Mutating an antibody Fv against a bacterial DUF2314 protein

The target is a bacterial protein containing a DUF2314 domain. The site of interest spans strands and loops, including a loop with two neighboring tyrosines.

Target sequence: MTNPSYVLDSGEALHAESPETFYLPSVEARRSLRPGALAKLVFRGQDVDGHMHVERMWVQVTQAGGGNYRGTLSNSPYYIVGLNHGDDVPFRPEHVIQIDA

The binder is an antibody Fv, starting from: VH: EVQLLESGGGLVQPGGSLRLSCAASGFTFSNYWMSWVRQAPGKGLEWVSSINEDGDPAYYADSVKGRFTISRDNSKNTLYLQMNSLRAEDTAVYYCAREPNMRKKVKDNEAVWGQGTTVTVSS VL: QAVLTQPASLSASPGASASLTCTLRSGLNVGDYHIYWYQQKPGSPPQYLLRYYSDSDKQQGSGVPSRFSGSKDASANAGILLISGLQSEDEADYYCMIIDSNPHVFGGGTKLTVL

All structures here are predicted, and every change in binding is computed from them rather than measured. Numbering runs sequentially along each chain and follows no antibody scheme. Binder residues are marked VH or VL, and unmarked residues belong to the target. Each design is made from, and compared with, the current lead, which at first is the starting Fv.

1. What happens with VH N52Q + VH P57L + VL Y36L? The combination is computed to be unfavorable and is dropped. VH Gln52 only grazes Ser76, as the asparagine does, while VH Leu57 keeps the proline's packing against Ser76 and His85 and adds Asn75. VL Leu36 has no hydroxyl and loses the tyrosine's hydrogen bond to Tyr79. That loss may contribute, but the three mutations cannot be judged separately.

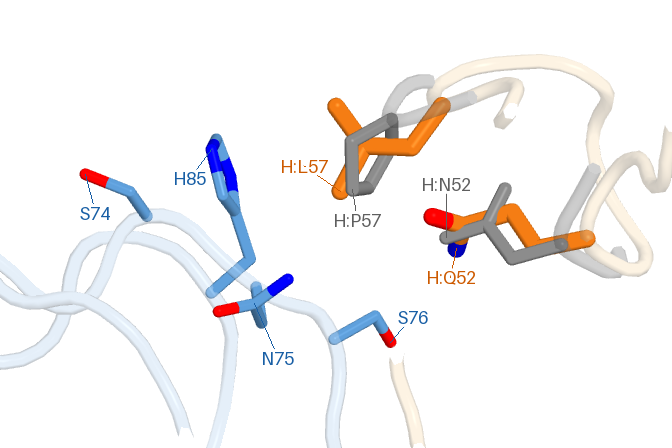
VH P57L + VH N52Q near target Asn75, Ser76 and His85, with old side chains in gray, new ones in orange and target residues in blue. The close-ups each come from a single predicted structure, whose polar contacts are dashed; the description keeps to bonds found in a majority of the models.

2. Does VL Y33N, in CDR-L1, make a difference? It is computed to be neutral, and the current lead stays. The tyrosine only brushes Arg56, and the asparagine makes no lasting contact, so the ring appears to add little to the interface.

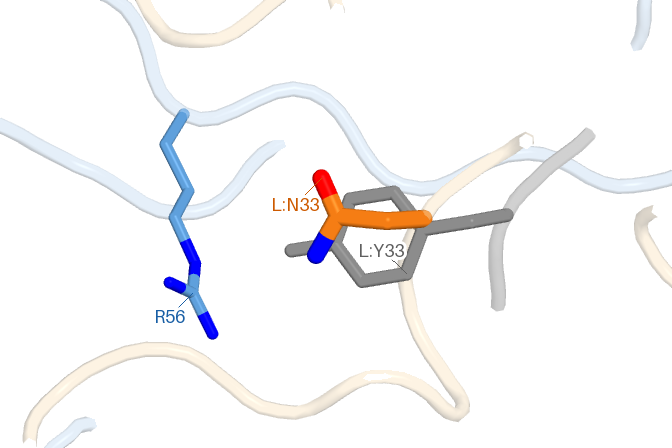
VL Y33N beside target Arg56.

3. How does the neighboring mutation VL D32N fare? This design is computed to be unfavorable and is set aside. Acid and amide both rest against Val54. Elsewhere, VL Tyr36 loses its hydrogen bond to Tyr79, and VL Asp57 comes close to Asp49, another negative charge. The cost may therefore come from shifts beyond the mutated residue.

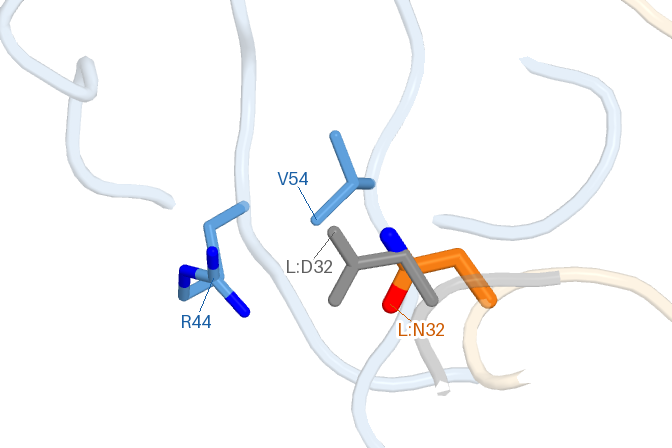
VL D32N with target Arg44 and Val54.

4. What does VH E99L do in CDR-H3? It is computed to be strongly unfavorable, so the glutamate stays. VH Glu99 lies against Tyr78 and hydrogen-bonds to it, whereas the leucine design cannot be placed reliably on the target. A carboxylate is a good acceptor for a tyrosine hydroxyl, and a hydrocarbon side chain probably leaves that group without its partner.

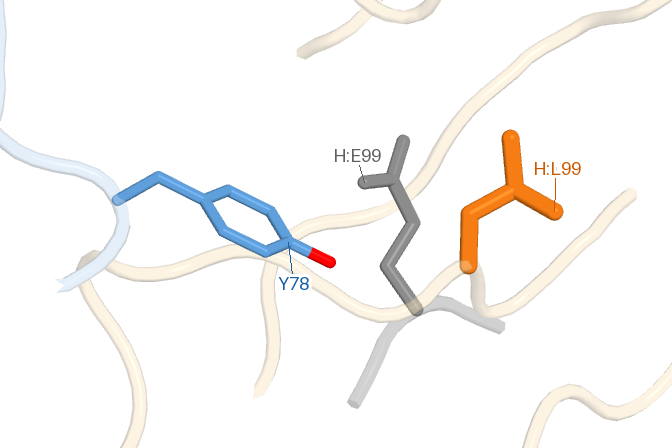
VH E99L, overlaid on the earlier design's pose, with target Tyr78.

5. What follows from VH R103L + VL Y33D + VL Y53L? Together they are computed to be strongly unfavorable, and none is kept. In the current lead, VH Arg103 packs against Tyr78 and Tyr79 and hydrogen-bonds to Asn84 and the backbones of Ile80 and Leu83. VL Tyr53 bonds to the Met52 backbone, and VL Tyr33 skims Arg56. The new design has no dependable binding geometry. Leucine cannot reproduce the arginine's polar network, a plausible cause, though that mutation is not tested alone.

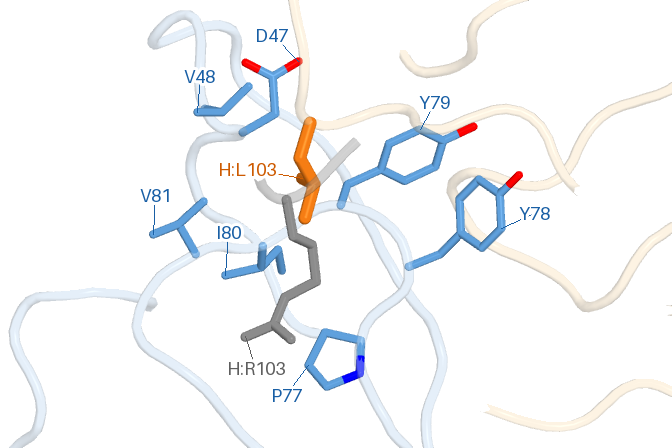
VH R103L, overlaid on the earlier design's pose, with target residues including Tyr78, Tyr79 and Ile80.

6. How does the interface respond to VH K104F? The mutation is computed to be unfavorable and is discarded. This CDR-H3 lysine hardly reaches Val48, yet with phenylalanine the placement of the Fv becomes uncertain. So faint a contact does not explain the result.

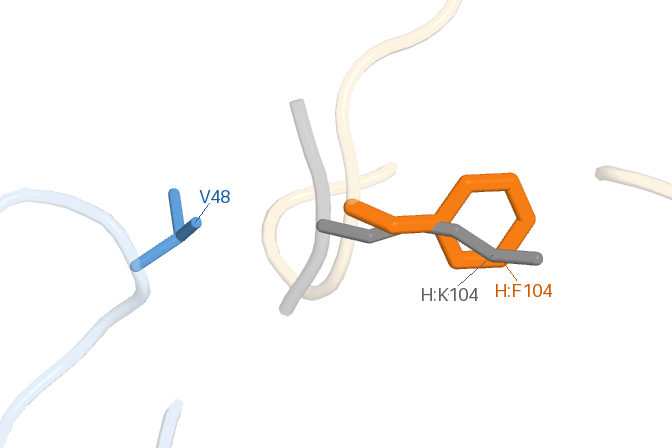
VH K104F near target Val48.

7. What about VH P57N + VH M102I + VL I99V? This set is computed to be strongly unfavorable, leaving the current lead in place. Beforehand, VH Pro57 touches Ser76 and His85, VL Ile99 touches Tyr78, and VH Met102 lies against Tyr78 and Tyr79 while bonding backbone to backbone with Val48. Afterward, no trustworthy pose emerges. Two of the mutations reshape the packing around Tyr78, which may matter, but their individual effects are unknown.

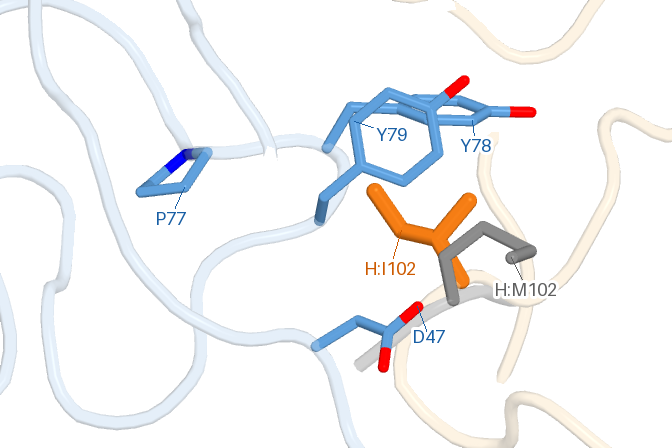
VH M102I, overlaid on the earlier design's pose, with target Asp47, Pro77, Tyr78 and Tyr79.

8. What is the effect of VL S26T? It is computed to be neutral and is not carried forward. Serine and threonine both sit against Thr21, suggesting that this part of CDR-L1 has room for an extra methyl group but gains nothing from it.

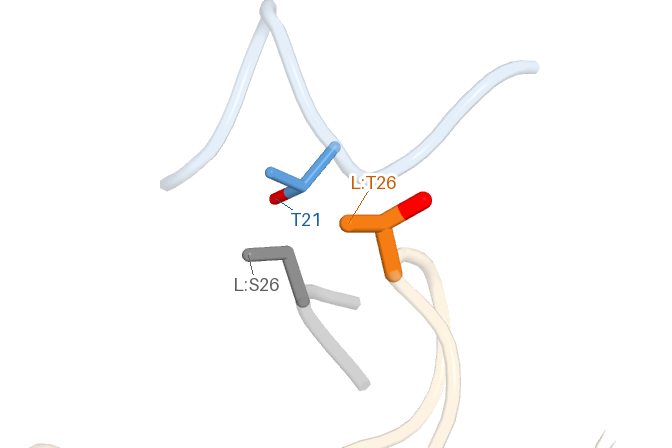
VL S26T beside target Thr21.

9. How does VH M102D turn out? The design is computed to be strongly unfavorable, and methionine stays. With aspartate there is no reliable pose to set against the methionine's packing on Tyr78 and Tyr79 and its backbone bond to Val48. A short, charged side chain is costly to bury and probably covers these rings poorly.

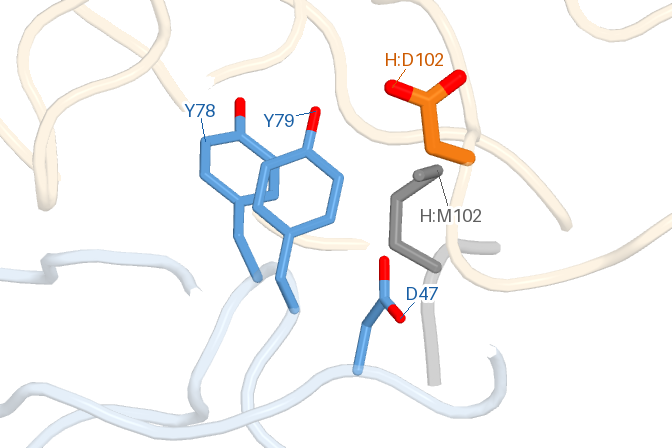
VH M102D with target Asp47, Tyr78 and Tyr79.

10. What does VH P57S do in CDR-H2? It is computed to be favorable, and this design becomes the current lead. The proline's packing against Ser76 and His85 gives way to a hydrogen bond with Ser76. That bond, or a freer backbone, may account for the gain. Meanwhile, VL Asp32 loses contact with Val54 and VL Tyr36 loses its bond to Tyr79, so a design can improve without either.

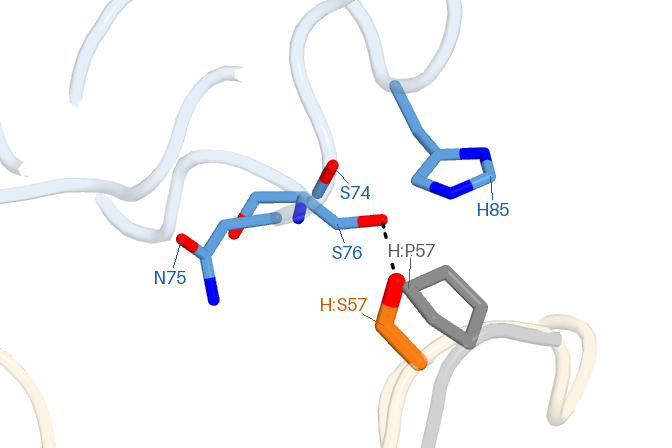
VH P57S near target Asn75, Ser76 and His85.

11. What comes of VH D56R + VH S57Y + VH P100L? The trio is computed to be favorable, and all three enter the current lead. VH Tyr57 trades the serine's bond to Ser76 for packing against His85. VH Arg56 lacks the aspartate's glancing contact with Ser76 and His85, and VH Leu100 does not steadily keep the proline's backbone bond to Tyr78. VH Tyr59 gains hydrogen bonds to Ser76 and His85 and packs against the latter, while the bonds from VH Asn52 to Ser76 and from VL Tyr53 to Met52 disappear. Aromatic contact around His85 may outweigh the losses, although no single mutation can take the credit.

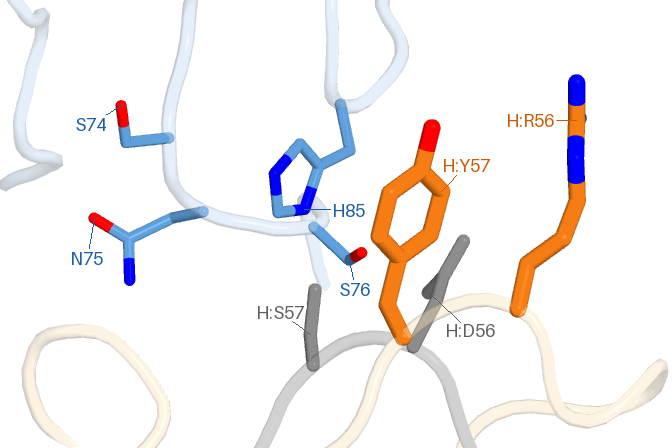
VH S57Y + VH D56R near target Asn75, Ser76 and His85.

12. Where does VH Y57N + VH M102P + VL Y53H take the design? The result is computed to be strongly unfavorable and is not kept. VH Asn57 still meets His85 and adds hydrogen bonds to it and to Ser76, and VH Pro102 still touches Tyr78 and Tyr79. VL His53 gives up the tyrosine's packing against target His53 and merely grazes Met52. VH Tyr59 gains contact with Asn75 but loses its bond to His85, and VL Asn102 loses its bond to the Ser76 backbone. Proline might strain CDR-H3, but the contacts do not clearly explain so large a drop.

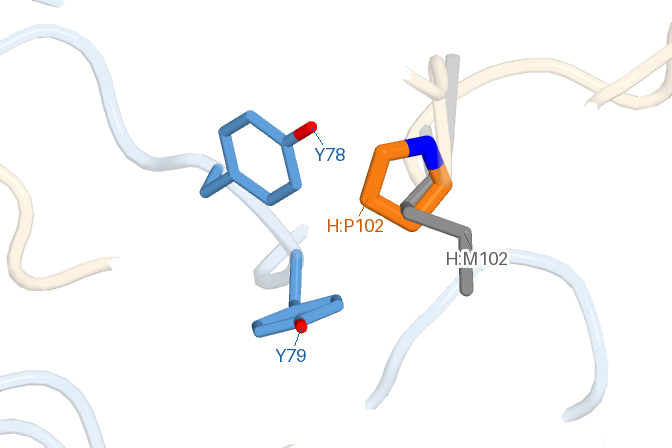
VH M102P with target Tyr78 and Tyr79.

13. What happens with VL H34P in CDR-L1? It is computed to be strongly favorable and joins the current lead. The histidine contacts both His53 and Tyr79, while proline keeps only Tyr79. VH Tyr59 gains packing against Asn75, and VL Asp32 loses a salt bridge to Arg56. These changes hardly account for the gain. Perhaps the compact, rigid proline holds the loop in a suitable shape.

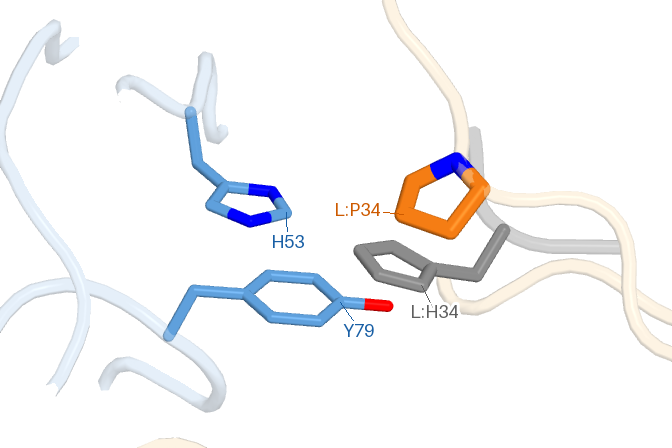
VL H34P with target His53 and Tyr79.

14. What does the charge reversal VH K104E bring? It is computed to be strongly unfavorable, so lysine remains. The faint contact with Val48 disappears, and the Fv takes a different pose. Glutamate may be repelled by Asp47 and Asp49. Since uncharged phenylalanine also fares worse here, the lysine's positive charge may itself be useful.

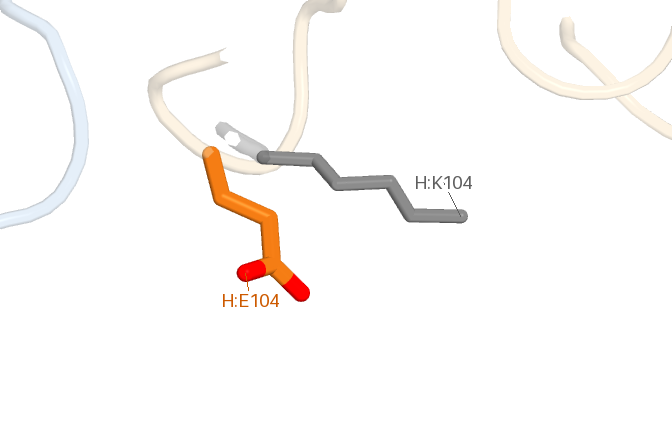
VH K104E, with the old binder overlaid on the new pose.

15. Does VL D57S, in CDR-L2, change the picture? It is computed to be neutral, and the current lead stands. Serine keeps the packing against His51 and removes a negative charge near Asp47, but gives up a hydrogen bond to His53. The relief and the loss may cancel.

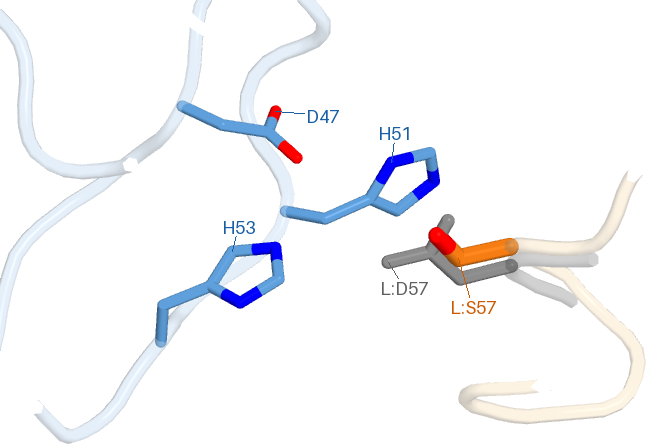
VL D57S with target Asp47, His51 and His53.

The best design overall is design 13, which carries VH D56R + VH P57Y + VH P100L + VL H34P. It is computed to be far more favorable than the starting Fv, and its interface is predicted with confidence.

Final sequence: VH: EVQLLESGGGLVQPGGSLRLSCAASGFTFSNYWMSWVRQAPGKGLEWVSSINEDGRYAYYADSVKGRFTISRDNSKNTLYLQMNSLRAEDTAVYYCARELNMRKKVKDNEAVWGQGTTVTVSS VL: QAVLTQPASLSASPGASASLTCTLRSGLNVGDYPIYWYQQKPGSPPQYLLRYYSDSDKQQGSGVPSRFSGSKDASANAGILLISGLQSEDEADYYCMIIDSNPHVFGGGTKLTVL

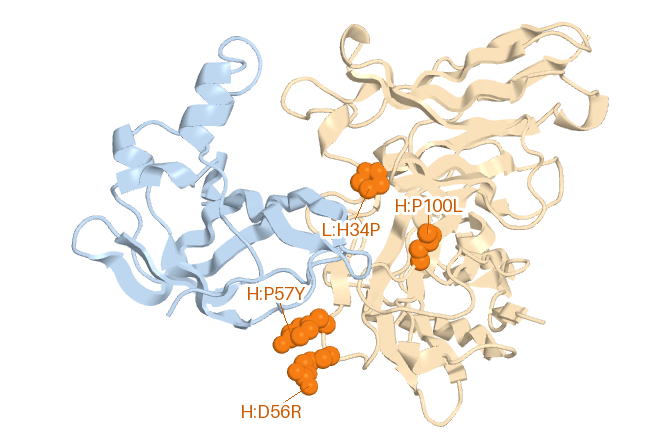
The final complex, with the target in pale blue, the binder in pale orange and side chains that differ from the start as orange spheres.

What does this target want from a binder? The predictions favor surrounding Tyr78 and Tyr79 with both packing and polar partners. Single mutations support a hydrogen-bond acceptor at VH Glu99 and a long, nonpolar side chain at VH Met102. The modelled contacts also point to VH Arg103, which reaches past both rings to bond with the target loop. VH Trp33 and VL Ile99 pack against Tyr78, VL Tyr36 bonds to Tyr79, and in the final complex the VH Leu100 backbone bonds to Tyr78. Proline at VL 34, against Tyr79, gives the largest predicted gain from one mutation.

Around this core, the predictions favor tyrosines at VH 57 and VH 59 beside His85, with the former tested only alongside VH Arg56 and VH Leu100. Small polar residues at VL 101 and VL 102 hydrogen-bond to Asn75 and nearby groups. Lysines appear to suit the acidic stretch around Val48, where VH Lys105 pairs with Asp49 and VH Lys104 outperforms both replacements.

The predictions argue against leucine at VH 99, aspartate at VH 102, glutamate or phenylalanine at VH 104, and asparagine at VL 32. Every combination that replaces VH Met102 or VH Arg103 also fares badly, while VL 26, VL 33 and VL 57 tolerate the single mutations tried without gaining from them.